User: A lone phenylalanine stands out among the many charged residues of this site on a NIF system FeS cluster assembly NifU N-terminal domain-containing protein. How does my nanobody meet that surface?

Target sequence: MVYSTVIRDRFRHPRFRGRIPEPQAAFEDVNPLCGDRIRIECRIVNGTLSDARHHGDSCAICAASADMLLEMVVGRATDEAAAVPAAAVIERLEAEIRPTRMRCVTLPISVLHSALSAVKAPPR

Starting nanobody: DVQLVESGGGLVQAGGSLRLSCAASGFTSSRDMMYWGRQAPGKGREWVSDIRSSGSRKYYASSVKGRFTISRDNAKNTLYLQMNNLKPEDTALYYCVKVYYRSEYTSSIVWGQGTQVTVSS

The predicted pose of the binder on its target:
Amino acid sequence: MVYSTVIRDRFRHPRFRGRIPEPQAAFEDVNPLCGDRIRIECRIVNGTLSDARHHGDSCAICAASADMLLEMVVGRATDEAAAVPAAAVIERLEAEIRPTRMRCVTLPISVLHSALSAVKAPPR
Amino acid sequence: DVQLVESGGGLVQAGGSLRLSCAASGFTSSRDMMYWGRQAPGKGREWVSDIRSSGSRKYYASSVKGRFTISRDNAKNTLYLQMNNLKPEDTALYYCVKVYYRSEYTSSIVWGQGTQVTVSS
């Protein structure tokens, strides 16, 4: 498979890889078919995703998708961040993603959704 | 300490144009992402458009694609949004956001106060 320039850049030089000490939200999952593992940790301030980091063991598509997703959503409201569609991430990867590799893109999206879904909204 | 100040908002009739600016002061960053968001009355915040620090990649929400153009002038540390063919549903407080690395452990986010855009029918 030939990776796009964007995928290679994000895999080799991620901007949001790391950890968040004592995160307000976190989730980890694996793709059982290929063994990709991604954890996302979030810092949340007043309903805003103020920081987010990813780490794990995954293929270049999955790692680049996680990194791109977090770049897209840091600074957004948590409900907006939880609703990013796969098509938006794919557009930014600048690559055709075969149906058999689509879970590489959707895994980080589902992990972020699950992390943010466990957080209760603050009282009004 | 980074501050962001938006300008260029105002009242315009449908079909009109406005150009928003977001001037950053206090801290010059060579690696960042900047974006425009908006918030209509009684609604949640909506991402509108973002641009990478190089200016080479630009992305738009589907609701504004083809009508809005984002750009940046890194020498002036200024982000722009050209808004054409404005519609009443574009009425919102428009704000810019800057995300940059401080170190290996945290990103910093700075938000502007916003500039109001009101599109009358």

Reply: That phenylalanine is the target's F16, and binder Y101 rests against it and neighboring R15. Binder V99 and I109 cover the target loop at V74, while binder D50, R57 and Y59 meet a charged patch of E91, R92 and E94. Every structure and outcome here is a computed prediction, not an experimental measurement. Numbering is sequential along each chain, with no antibody scheme, and the parent is the best design so far.

User: What does V99I/T106D in CDR3 do?

Reply: Computed binding stays about level, so the parent is unchanged. Isoleucine lies against target V74 as valine does. Binder T106 only grazes target R53, and aspartate finds no steady partner there despite its complementary charge. Hydrogen bonds from binder R45 to target T48 and binder S107 to target D51 drop out.

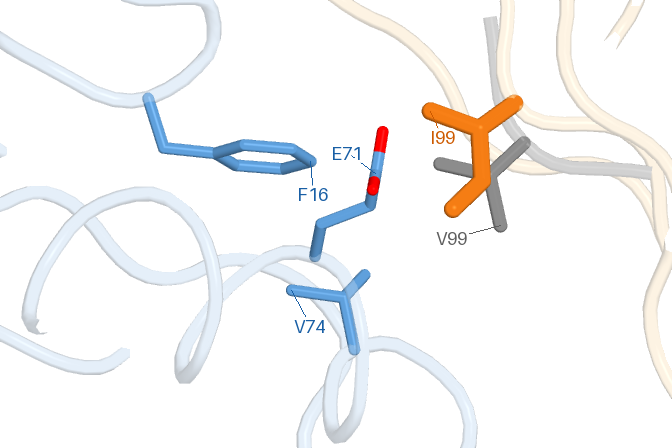
V99I beside target F16, E71 and V74, with the old side chain gray, the new one orange and target residues blue. Here and below, any dashes link polar atoms that lie close in one sampled model; a bond that most other predictions lack is treated as absent in the text.

User: And Y59R, in CDR2?

Reply: This variant is far less likely to bind, by the model. The tyrosine lies along target E91 and R92 and hydrogen bonds to E94, whereas arginine leaves the nanobody without a reliable placement. Nearby glutamates might seem to invite a positive charge, but losing the ring and approaching R92 may outweigh that.

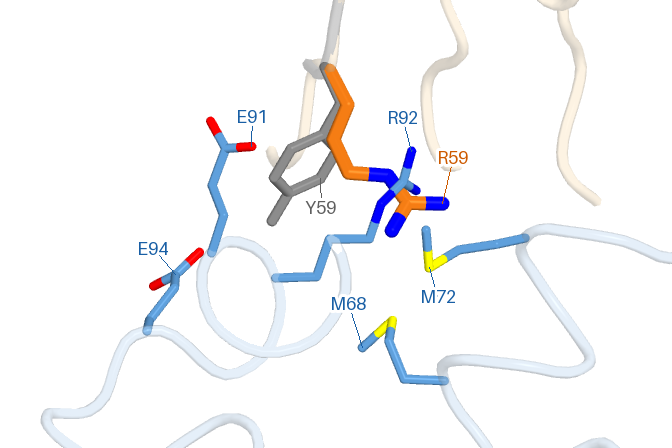
Y59R laid onto the parent's pose, near target E91, R92 and E94.

User: What about Y59E/Y101F, spanning CDR2 and CDR3?

Reply: Computed binding goes down sharply. No dependable complex emerges, so the new contacts are unknown. Glutamate would replace a ring with a negative charge near target E91 and E94, and phenylalanine lacks the hydroxyl for Y101's hydrogen bond to the target R15 backbone. The pairing cannot separate these effects.

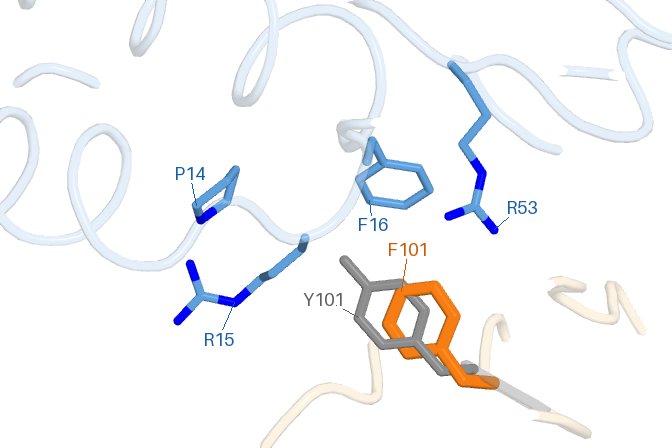
Y101F laid onto the parent's pose, near target R15, F16 and R53.

User: How does V99F fare?

Reply: The calculation strongly disfavors it. Valine sits against target V74, but with phenylalanine the binding geometry is uncertain. Both are hydrophobic, so the likely problem is too little room for a ring.

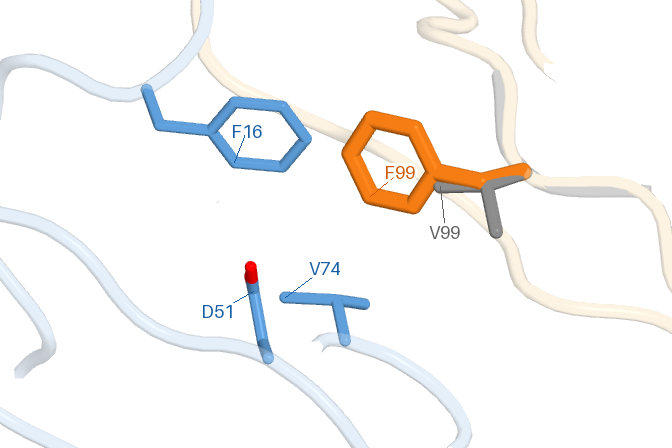
V99F overlaid on the parent's pose, with target F16, D51 and V74.

User: What happens with V99M/Y105E, both in CDR3?

Reply: It is a much poorer predicted binder, with no trustworthy arrangement on the target. Methionine may be too long for valine's place beside target V74. Binder Y105 only skims target R19, D51 and R53, but a new charge there could matter too, so either swap may be responsible.

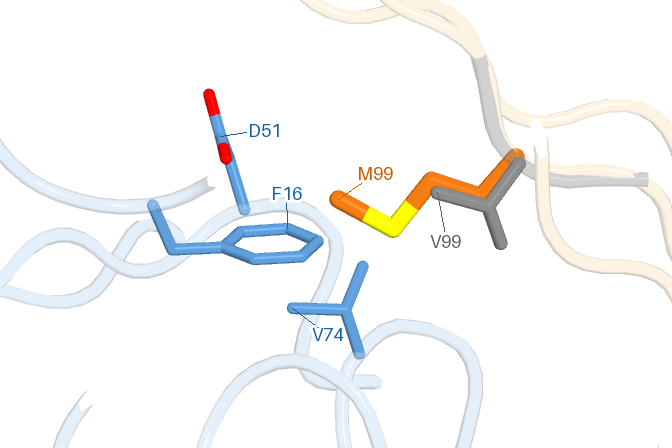
V99M overlaid on the parent's pose, with target F16, D51 and V74.

User: And V99I alone?

Reply: Predicted binding is essentially unchanged, and valine stays. Its contact with target V74 gives way to light brushes with F16, E71 and V74, and binder S107 again loses its bond to target D51. A small branched side chain seems to suffice, with no gain from the extra carbon.

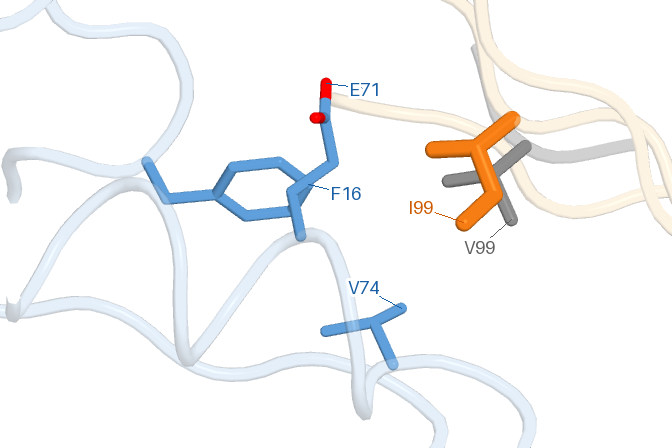
V99I with target F16, E71 and V74.

User: What does S107Y do in CDR3?

Reply: It is predicted to diminish binding greatly. Serine hydrogen bonds to target D51 and R53, while the tyrosine variant cannot be placed with confidence. Tyrosine also has a hydroxyl, but its bulky ring probably carries that group beyond these partners.

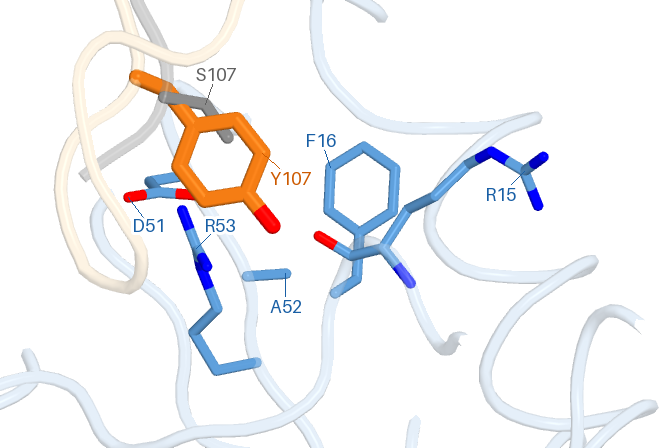
S107Y laid onto the parent's pose, near target F16, D51 and R53.

User: And Y59R/S107F?

Reply: By the model, this pair is much less likely to bind, and its orientation is unresolved. It gives up both the ring beside target E91 and R92 and the hydroxyl serving D51 and R53. Y59R is already strongly disfavored alone, so the share belonging to S107F is unclear.

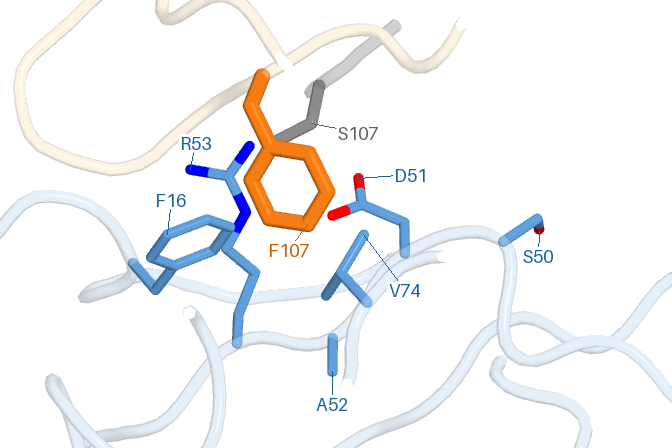
S107F laid onto the parent's pose, near target D51, R53 and V74.

User: How about S107T?

Reply: Computed binding goes up, and this variant becomes the parent. Threonine keeps serine's hydrogen bonds to target D51 and R53, holding its hydroxyl equally close to the backbone. The added methyl may fill a little space or steady that hydroxyl, though the unchanged partners do not establish why it helps.

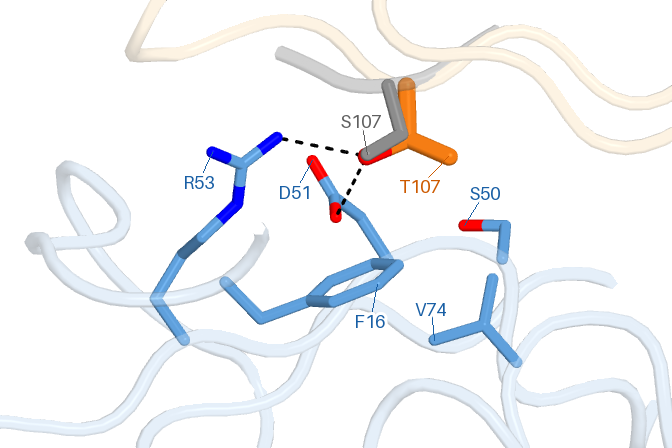
S107T with target S50, D51 and R53.

User: What does M33I do in CDR1?

Reply: It makes a poorer predicted binder, so methionine stays. Both side chains lean on target E71. Elsewhere, binder Y101 gains a hydrogen bond to E71 while binder T107 loses its bond to target D51, so the cost may come from that rearrangement.

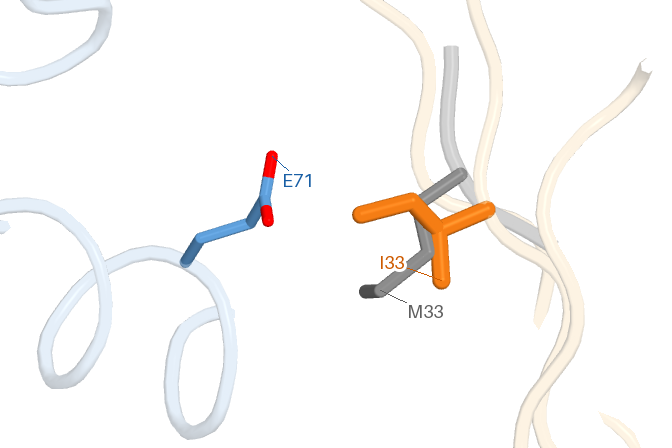
M33I beside target E71.

User: And Y101F by itself?

Reply: The calculation favors it, and it joins T107 in the parent. In the S107T design, Y101 makes only glancing contact with target R15 and R53, whereas phenylalanine settles against R15 and F16. Without a hydroxyl to accommodate, the ring may fit better against its aromatic neighbor. Binder R52 also loses both a salt bridge to target E71 and a potentially repulsive approach to target R92.

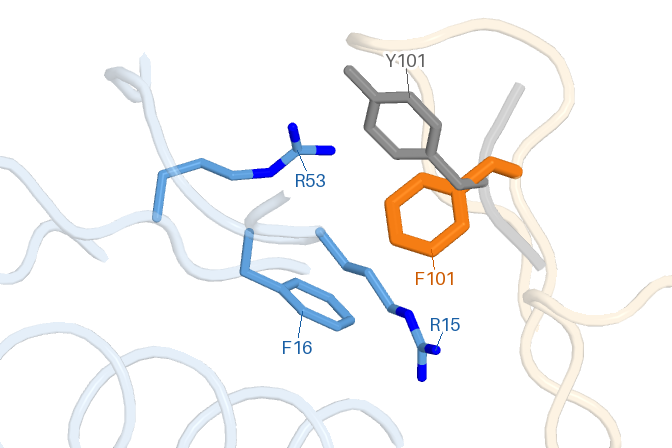
Y101F with target R15, F16 and R53.

User: What does M33I do on this parent?

Reply: Computed binding hardly moves, and the swap is not kept. Isoleucine meets target E71 just as methionine does. This time binder T107 loses no bond, and F101 has no hydroxyl to offer E71, suggesting that the earlier penalty depends on the surrounding residues.

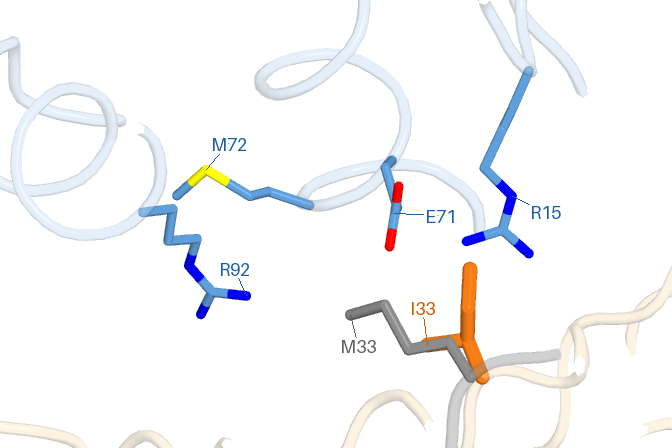
M33I with target R15, E71, M72 and R92.

User: How does D50E in CDR2 fare?

Reply: It is predicted to diminish binding, so aspartate remains. Either acid forms a salt bridge with target R92, but the longer glutamate also comes near target E71, where like charges probably repel. Binder R45 loses its contact with target A77 as well.

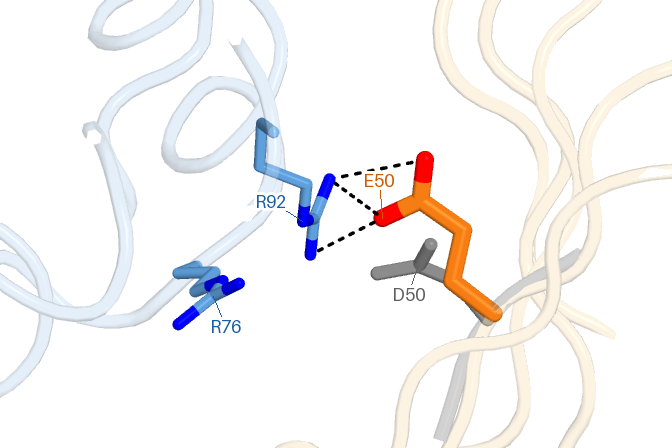
D50E with target R76 and R92.

User: What about Y35W/I109V, in CDR1 and CDR3?

Reply: This is a better predicted binder, and both swaps carry forward. Tyrosine's hydrogen bond to the target G75 backbone is replaced by tryptophan lying across G75 and R76. Valine keeps isoleucine's contacts with target S50 and G75 but lets go of V74. A broad ring plausibly suits the backbone that glycine leaves exposed, although neither swap can take the credit alone.

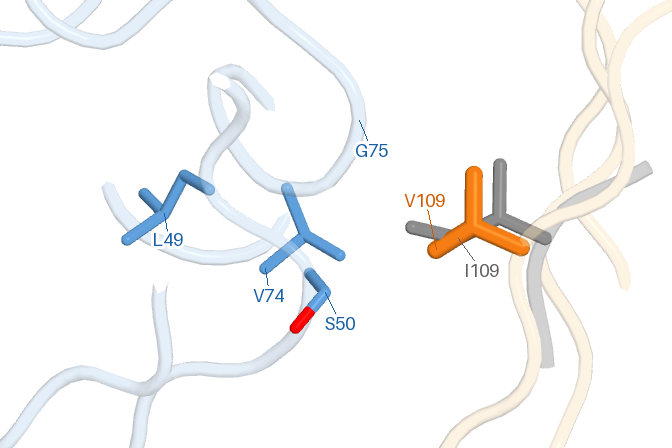
I109V with target S50, V74 and G75.

User: And W35Y/F101W?

Reply: Computed binding goes down steeply. Y35 hydrogen bonds to the target backbone at G75 and R76 and still touches G75. W101 keeps the contacts with target R15 and F16 and adds a bond to the R15 backbone. Binder K65 gains a salt bridge to target E91, while binder R57 stops resting against E94. The added polar contacts apparently do not compensate for changing the rings.

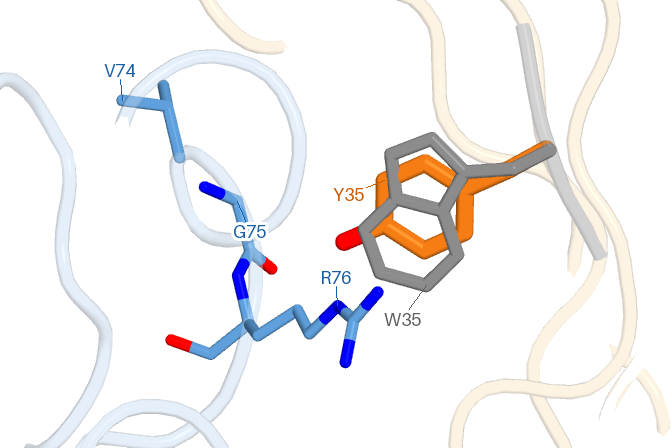
W35Y with target V74, G75 and R76.

User: What happens with W35Y/F101Y?

Reply: It too is heavily disfavored by the calculation, so W35 and F101 stay. Y35 trades tryptophan's close fit for backbone hydrogen bonds at target G75 and R76. Y101 remains against target R15 and F16 and bonds to the R15 backbone. Binder M33 comes away from target F16, and binder R57 no longer lies against E94. Such hydrogen bonds may merely replace bonds to water while packing suffers, but the loss cannot be divided between the swaps.

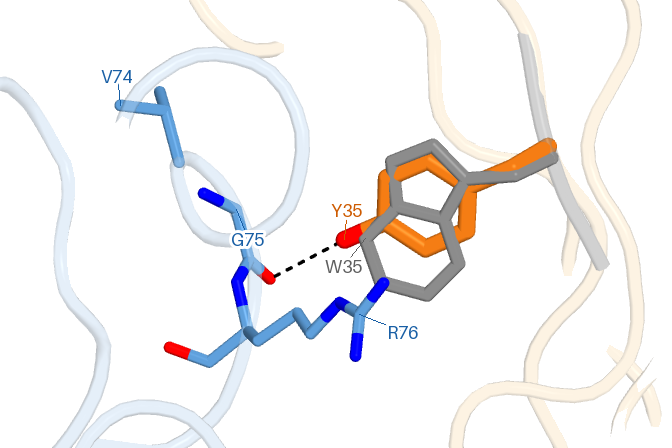
W35Y beside target V74, G75 and R76.

User: How about M33Y?

Reply: It is about as likely to bind as the parent, by the model, and is not adopted. Methionine touches target F16 and E71. Tyrosine keeps E71 and hydrogen bonds to its backbone but gives up F16, possibly an even trade.

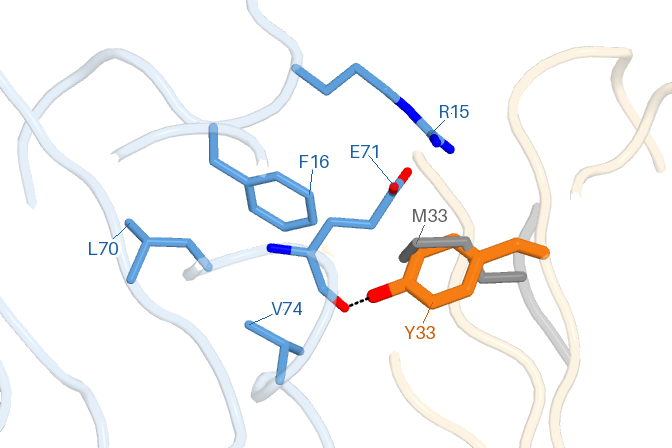
M33Y with target F16, E71 and V74.

User: And M33I on the current parent?

Reply: Predicted binding holds steady, so methionine is retained. Isoleucine preserves the contacts with target F16 and E71 and also reaches R15, with no evident benefit from the wider contact.

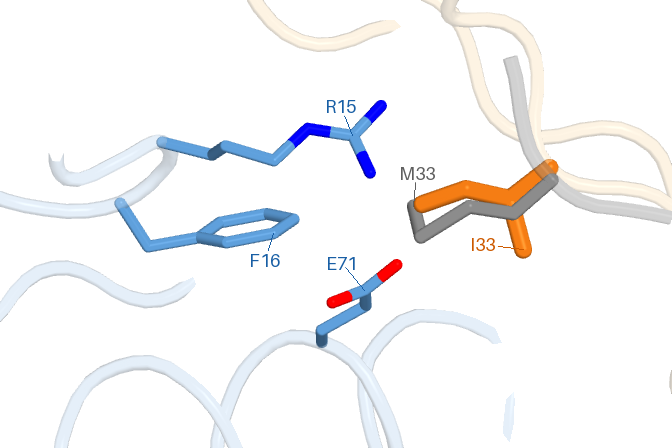
M33I with target R15, F16 and E71.

User: Which design comes out best overall?

Reply: The one carrying Y35W/Y101F/S107T/I109V. It is a far better predicted binder than the starting nanobody, with a confidently modelled interface.

Its sequence: DVQLVESGGGLVQAGGSLRLSCAASGFTSSRDMMWWGRQAPGKGREWVSDIRSSGSRKYYASSVKGRFTISRDNAKNTLYLQMNNLKPEDTALYYCVKVYFRSEYTTSVVWGQGTQVTVSS

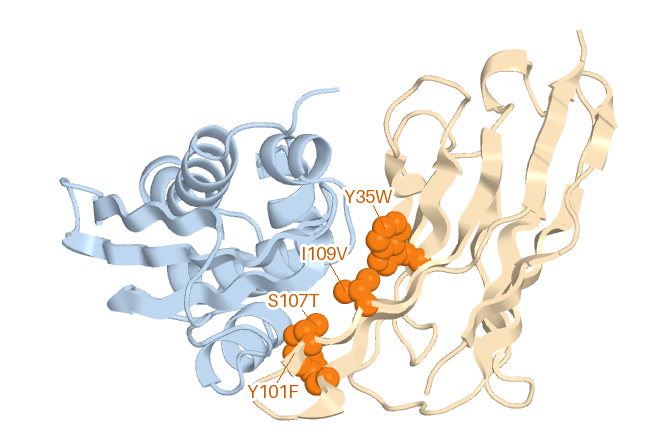
The whole final complex, with the target pale blue, the binder pale orange and side chains that differ from the start as orange spheres.

User: What does this target want from a binder?

Reply: The predictions favor close-fitting nonpolar surfaces supported by short polar side chains. On the binder, that means phenylalanine at 101 against target R15 and F16, and threonine at 107 bonding to target D51 and R53. Tryptophan at 35 and valine at 109 are favored together around target G75, and valine or isoleucine at 99 suits target V74.

At the target's E91, R92 and E94 patch, the predictions favor keeping binder Y59 and the short acid D50. Binder R57 pairs with target E94, and framework R45, W47 and W111 cover target T48, G75, R76 and E80, though no swap tests them. Position 33 is more permissive, accepting methionine, isoleucine or tyrosine in the best design.

The calculations argue against large rings at 99 or 107, a charge in place of Y59, a longer acid at 50, and returning to tyrosine at 35 together with tyrosine or tryptophan at 101, even when that adds hydrogen bonds.